# Shaping a minibinder against a Pantoea fimbrial protein

A tryptophan on one of the target's strands, next to an arginine, is the landmark of this site on a fimbrial protein from Pantoea. The site's loops offer a nonpolar proline-proline-leucine stretch and a pair of aspartates.

Target sequence: MKTQINTLLLLSLFTFGSQAASFTINAKDHCIYPPLSNVRVQAGTALQFQLQPGTYTVSLLSNSMSCANGSLSDGCQISSVYLQGGLGNARWGTTVGSAPVTVNVPTTATFMAFVTDDNCVDNTGSATIQADKVSN

The binder has 66 residues, forming three helices with a loop at each end.

Starting sequence: QYYFTLSPRQEELRKMSAEIVEKYPDDPEKFIEEARKKYKKMSRDDKTFFAGVVEDYLADNHGYDF

The predicted pose of the binder on its target:
Amino acid sequence: MKTQINTLLLLSLFTFGSQAASFTINAKDHCIYPPLSNVRVQAGTALQFQLQPGTYTVSLLSNSMSCANGSLSDGCQISSVYLQGGLGNARWGTTVGSAPVTVNVPTTATFMAFVTDDNCVDNTGSATIQADKVSN
Amino acid sequence: QYYFTLSPRQEELRKMSAEIVEKYPDDPEKFIEEARKKYKKMSRDDKTFFAGVVEDYLADNHGYDF
């Protein structure tokens, strides 16, 4: 067997690895209030990142977020991250939770990822989402 | 255009927002009041998605800044 076969195999593995990106959302630092909340607490800002053009599968790799100092009692598990993207005034967003989502990015765009809560103060933990490019 | 997949429940939540819009298309304050009534009764996961739908609508159609 020739050295060229081993080189081709390594190049294939490297190419696949370069098509995934992951981002960590902190349940406190990246928690914001929507206009529907009665409670005003400014605890953080959205996480921002860019995606190049393509179609992506976005999935939740891990999640330890809680709305009550790590307690999951009384329904305080935070199970999803809101993902908003595209032009700043575009209506393009969804949640990433147990079910992955498909996102089509027509041009390089800045995305925002955050959680929303009635009270961000007691939130703990983080979530990691991964964007896997599946086509250009 | 941006494209993403939605669950059947998420389609219901979009429809719920759209129905309120149809009643109050020119009254964003009344829209918010009615949307909040729905929002308060939702599970945490539904709250996260529904808040995003409302935010997108208000920003795109009534100039709200978030």

All structures and outcomes here come from computational prediction, with nothing measured in the lab. Each variant is made from, and compared with, the best design so far, called the reference. Changes always name binder residues.

## p.Arg36Pro, p.Arg44Val and p.Asp45Leu

What happens when three charged helix residues turn nonpolar? The variant ranks lower. In the reference, Arg36 hydrogen-bonds to the target backbone at Pro35 and Leu36, and Arg44 forms a salt bridge with target Asp117. The variant cannot be placed reliably, so lost bonds, or proline disrupting helix 2, are only possible causes.

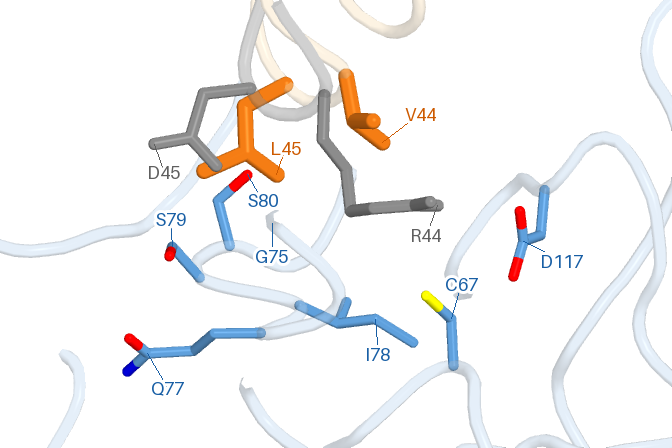
With the variant laid onto the reference pose, p.Arg44Val and p.Asp45Leu appear near target Ile78, Ser79 and Asp117 (old side chains gray, new orange, target blue). The close-ups each come from a single predicted structure, whose polar contacts are dashed; the text follows the consensus of the predictions, so the two can differ.

## p.Tyr2Phe and p.Tyr3His

Does the N-terminal loop care which rings replace its tyrosines? The ranking stays about level. Phe2 lies against target Gly86, Pro106 and Phe111 as tyrosine does, though it leaves Trp92. His3 preserves the backbone pairing with target Asn104.

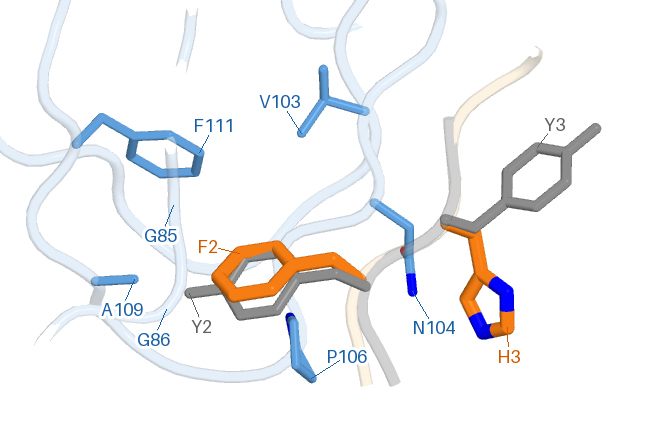
The changes p.Tyr2Phe and p.Tyr3His beside target Asn104, Pro106 and Phe111.

## p.Tyr3Met and p.Lys40Val

How about methionine in that loop and valine in helix 2? This variant ranks about the same. Met3 still pairs with target Asn104 through the backbone, which requires no ring. Lys40 only grazes target Asn38, so valine probably has little to lose.

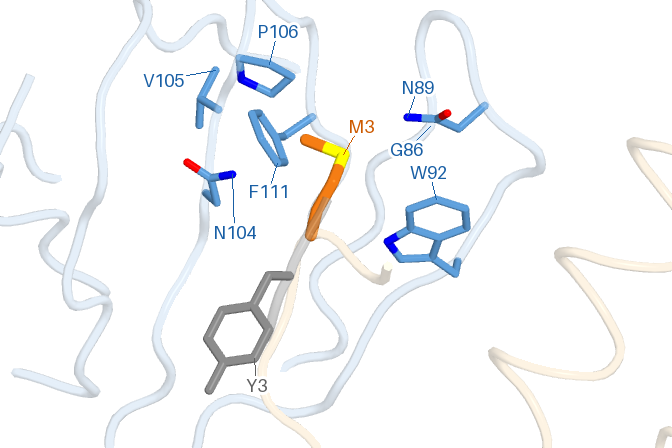
The change p.Tyr3Met near target Trp92 and Asn104.

## p.Arg14Ser and p.Arg44Val

What if arginines in helices 1 and 3 give way to small residues? The design ranks lower, and its position on the target is uncertain. In the reference, Arg14 merely brushes target Gly93, whereas Arg44 rests on target Cys67 and Ile78 and pairs with Asp117. That makes position 44 the likelier cause.

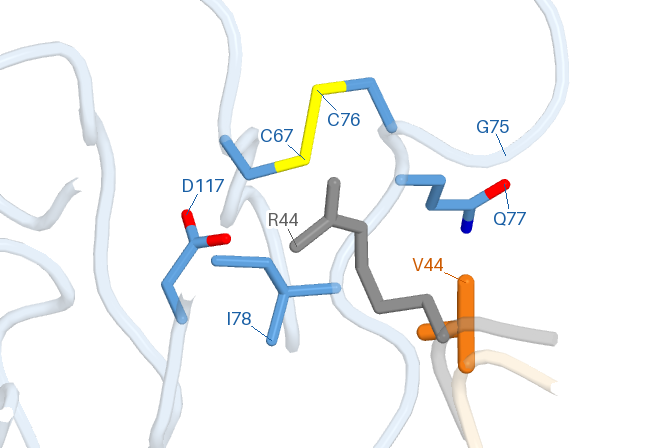
The change p.Arg44Val with target Cys67, Ile78 and Asp117.

## p.Gln1His and p.Ile32Leu

Do a terminal histidine and a leucine in helix 2 matter? The rank hardly moves. His1 lacks glutamine's backbone hydrogen bond to target Asn104, while Leu32 settles against target Pro35, which isoleucine only skims. These small shifts may offset each other.

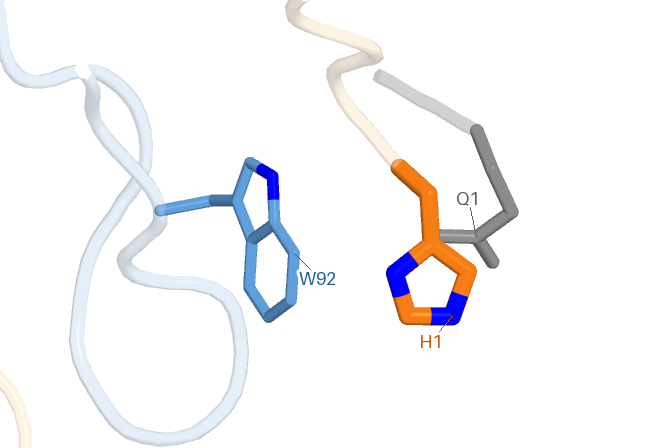
The change p.Gln1His, with target Trp92 drawn.

## p.Thr5Tyr, p.Arg44Lys and p.Asp60Asn

What comes of a bulkier loop residue plus two conservative swaps in helix 3? The result is roughly a tie. Tyr5 gives up threonine's hydrogen bonds to target Thr102. Lys44 keeps the salt bridge to target Asp117, suggesting that either positive side chain can serve. Asn60 loses the salt bridge to target Arg91 but still bonds to its backbone.

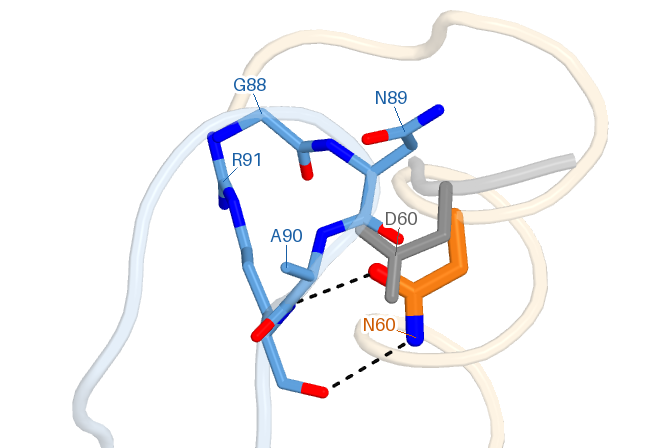
The change p.Asp60Asn beside target Asn89, Ala90 and Arg91.

## p.Tyr2Phe and p.Asp60Asn

How do these two familiar changes fare together? They rank higher, and both enter the reference. Phe2, without a hydroxyl, rests on the nonpolar target residues Trp92, Pro106 and Ala109. Asn60 lies against target Asn89 and Arg91, bonding to the latter's backbone. Binder Arg44 also gains a bond to the backbone of target Gly75. Each change has already appeared in a level variant, and the contacts do not clearly explain why this pairing differs.

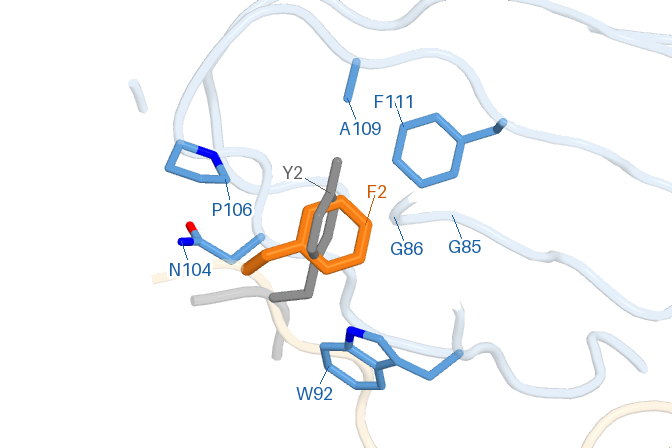
The change p.Tyr2Phe among target Trp92, Pro106 and Ala109.

## p.Arg36Tyr and p.Val53Ile

What do tyrosine in helix 2 and isoleucine in helix 3 bring? The variant ranks alongside the reference. Tyr36 stays on target Leu36 and loses arginine's hydrogen bonds, but it also removes a positive charge near target Arg40, which may compensate. Ile53, like valine, scarcely reaches target Tyr82.

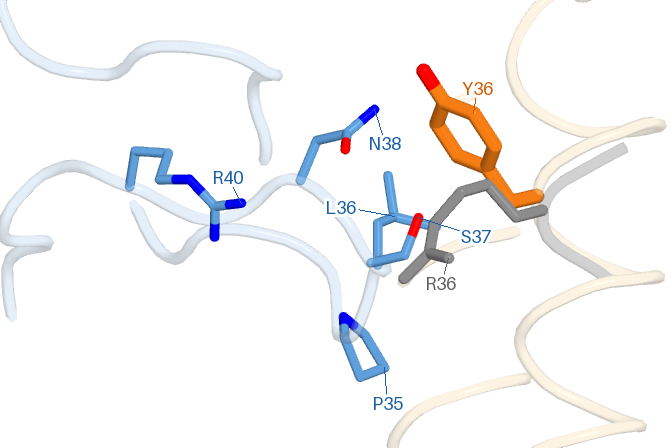
The change p.Arg36Tyr near target Leu36, Asn38 and Arg40.

## p.Arg44Tyr and p.Asp45Thr

Can neutral, hydroxyl-bearing residues stand in for these charged neighbours in helix 3? The pair ranks lower. Thr45 retains a hydrogen bond to target Ser79, and Tyr44 still covers target Cys67 and Ile78. Gone are arginine's links to target Asp117 and Gly75, suggesting that nonpolar contact alone is not enough at position 44.

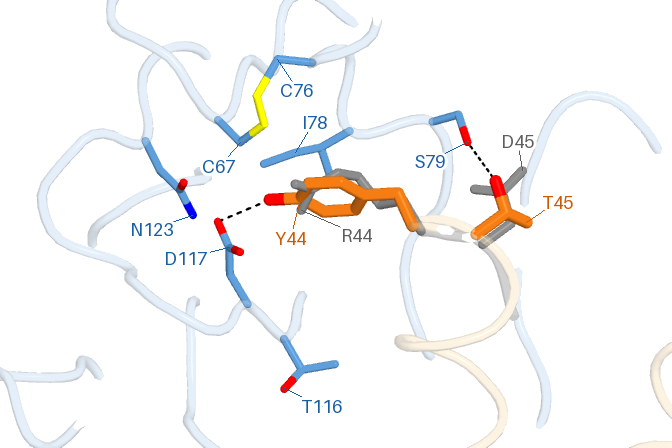
The changes p.Arg44Tyr and p.Asp45Thr with target Cys67, Ile78, Ser79 and Asp117.

## p.Thr5Ile, p.Lys40Arg and p.Phe66Tyr

What if both end loops change along with helix 2? This variant ranks higher and becomes the reference. Whereas Phe66 lies on target Pro35, Tyr66 sits against target Ile32, Met112 and Phe114 and hydrogen-bonds to Gln84. A ring with a polar tip plausibly suits that mixed surface. Ile5 touches target Thr102 without threonine's hydrogen bonds, and binder Arg40 makes no lasting contact. No single change can be given the credit.

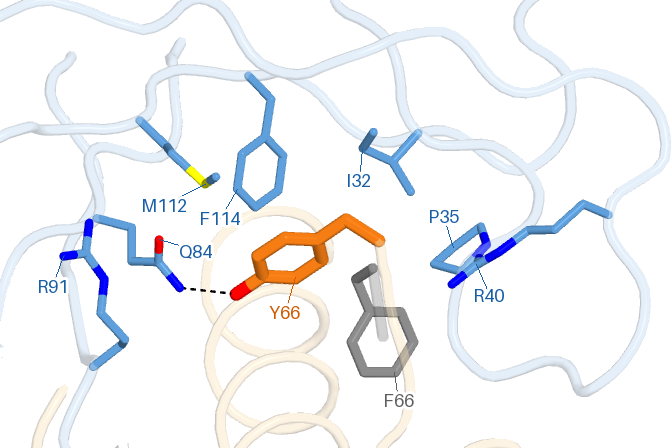
The change p.Phe66Tyr among target Ile32, Gln84, Met112 and Phe114.

## p.Ile32Met and p.Tyr39Asn

How does helix 2 take a flexible methionine and a compact asparagine? It ranks lower with them. Binder position 32 shifts from target Leu36 to Pro35. Asn39 still meets target Leu36 but lacks tyrosine's hydrogen bond to Asp118, perhaps because it is too short. Binder Arg44 also loses its bond to target Gly75.

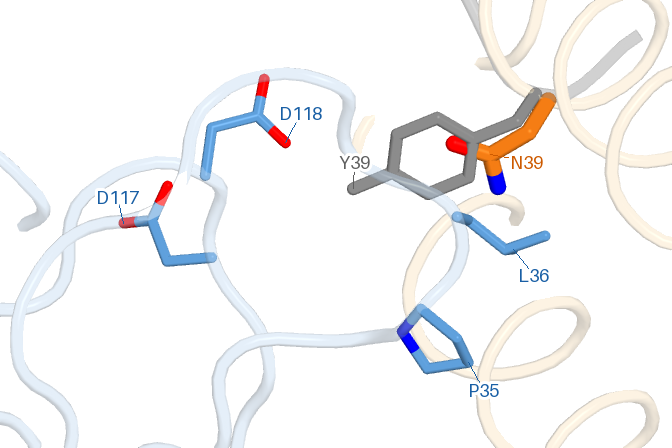
The change p.Tyr39Asn near target Leu36 and Asp118.

## p.Phe2Tyr, p.Phe49Glu and p.Asp56Leu

What follows from restoring Tyr2 and relocating a negative charge along helix 3? A lower rank. Tyr2 gains target Trp92 but leaves Gly85 and Phe111. Glu49 hydrogen-bonds to target Thr94 and Thr95, where phenylalanine lays its ring. Leu56 cannot make aspartate's hydrogen bonds to target Tyr82, Gln84 and Gly93, a plausible cost, although any of the changes may contribute.

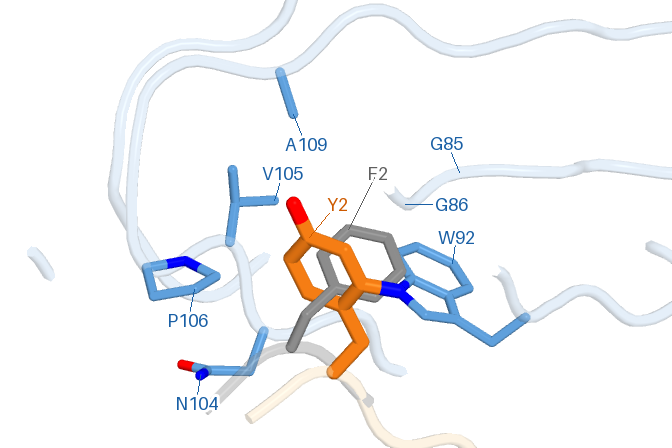
The change p.Phe2Tyr beside target Gly86, Trp92 and Pro106.

## p.Arg44Thr and p.Asp56Glu

Suppose helix 3 carries a shorter residue at 44 and a longer acid at 56? This combination ranks lower. Thr44 keeps none of arginine's steady contacts. Glu56 bonds to the target backbone at Trp92 and Gly93 but loses Tyr82 and Gln84, so those bonds seem to depend on length as well as chemistry. Either loss could explain the outcome.

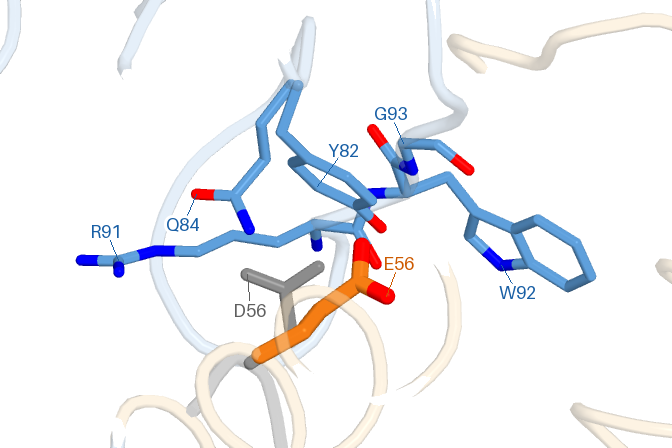
The change p.Asp56Glu with target Tyr82, Gln84, Trp92 and Gly93.

## p.Phe2Tyr and p.Ile5Thr

What happens if the N-terminal loop returns to its starting sequence? The variant ranks lower. Tyr2 leaves the target patch of Gly85, Gly86, Pro106 and Phe111 and only brushes Asn104, while Thr5 finds no stable partner. Both engage the target in the starting design, so their fit appears to depend on the rest of the binder.

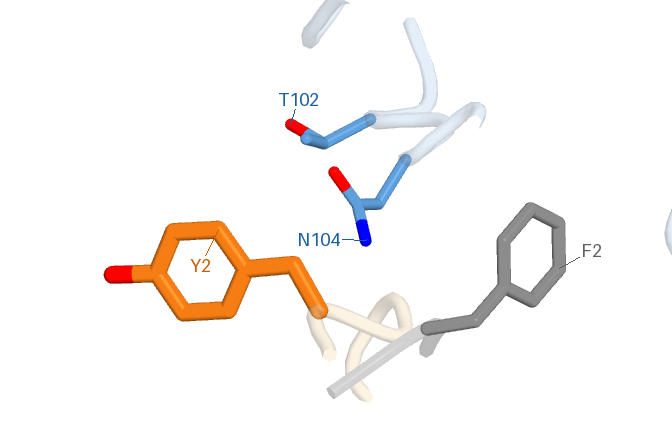
The change p.Phe2Tyr near target Thr102 and Asn104, with the old binder laid onto the new pose.

## p.Asp56Met and p.Asn60Asp

Does it matter if the aspartate moves one helical turn along, leaving methionine behind? The design ranks lower. Asp60 regains the salt bridge to target Arg91. Met56 lies against target Gln84, Arg91 and Trp92 but makes none of aspartate's hydrogen bonds. Every replacement at 56 has lost the bonds to target Tyr82 and Gln84, which suggests they matter, though none has been tested alone.

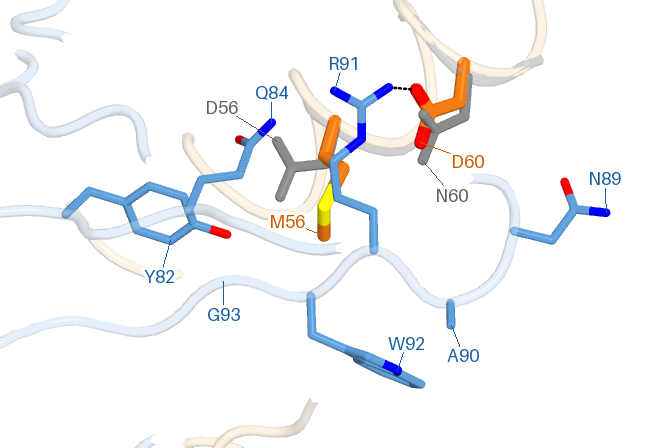
The changes p.Asp56Met and p.Asn60Asp near target Tyr82, Gln84 and Arg91.

## p.Tyr3His and p.Glu55Met

What about histidine in the N-terminal loop with methionine in helix 3? This variant ranks far higher, and both changes are carried forward. Glu55 bonds to the backbone of target Leu36 and forms a salt bridge with target Arg40. Met55 instead nestles against target Pro34, Pro35 and Phe114, a nonpolar surface that should suit a flexible, uncharged chain. His3 loses tyrosine's backbone pairing with target Asn104, and binder Tyr66 its bond to target Gln84. Methionine is thus the likelier source of the gain, although it is not isolated.

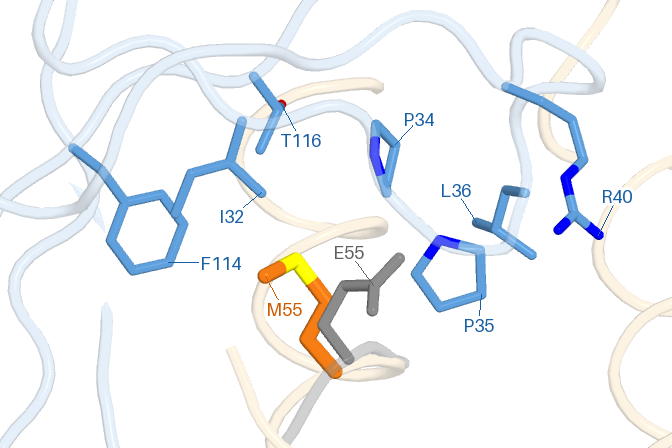
The change p.Glu55Met among target Pro34, Pro35, Arg40 and Phe114.

## p.Ile5Ser and p.Tyr66Phe

What if one end loop gains a hydroxyl and the other loses one? The rank is essentially unchanged, and the reference stays. Ser5 hydrogen-bonds to the backbone of target Thr102, where Ile5 now has no steady hold, yet this brings no clear benefit. Either ring at 66 rests on target Pro35, so that hydroxyl seems dispensable here.

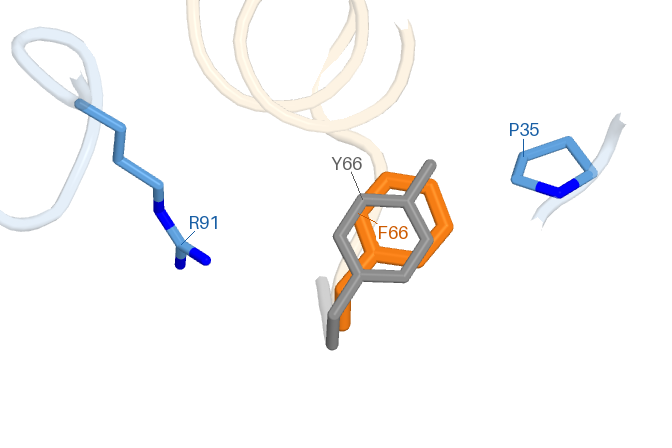
The change p.Tyr66Phe beside target Pro35 and Arg91.

## The resulting design

The best design ranks far higher than the start and has a confidently predicted interface. It carries p.Tyr2Phe, p.Tyr3His, p.Thr5Ile, p.Lys40Arg, p.Glu55Met, p.Asp60Asn and p.Phe66Tyr.

Final sequence: QFHFILSPRQEELRKMSAEIVEKYPDDPEKFIEEARKKYRKMSRDDKTFFAGVVMDYLANNHGYDY

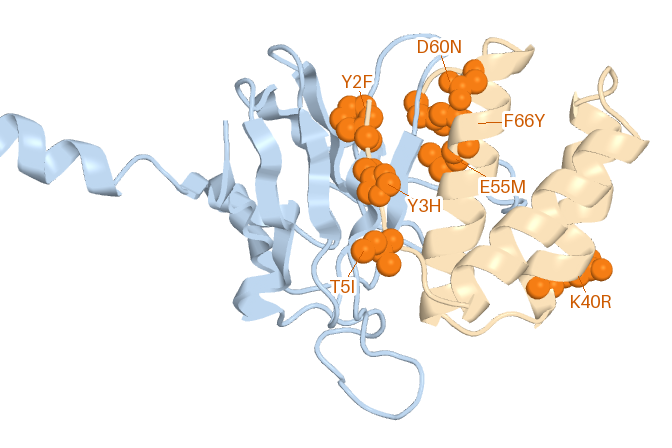
The whole final complex, with the target pale blue, the binder pale orange and side chains that differ from the start as orange spheres.

## What this target wants

The predictions favor an interface built around binder helix 3, though each preference is inferred from grouped changes. Position 44 suits a long, positive side chain reaching target Asp117, and position 56 a short aspartate bonding to target Tyr82 and Gln84. Methionine at 55 suits target Pro34, Pro35 and Phe114, while asparagine at 60 fits beside target Arg91.

Outside that helix, the predictions favor phenylalanine at binder position 2, which joins Phe4 against target Trp92, and tyrosine at 39, spanning target Leu36 and Asp118. Binder positions 3, 5 and 40 tolerate varied side chains, and 66 accepts phenylalanine or tyrosine.

For predicted binding, avoid removing the positive charge at 44, making 56 longer or nonpolar, shortening 39, or restoring tyrosine at 2 in the improved binder.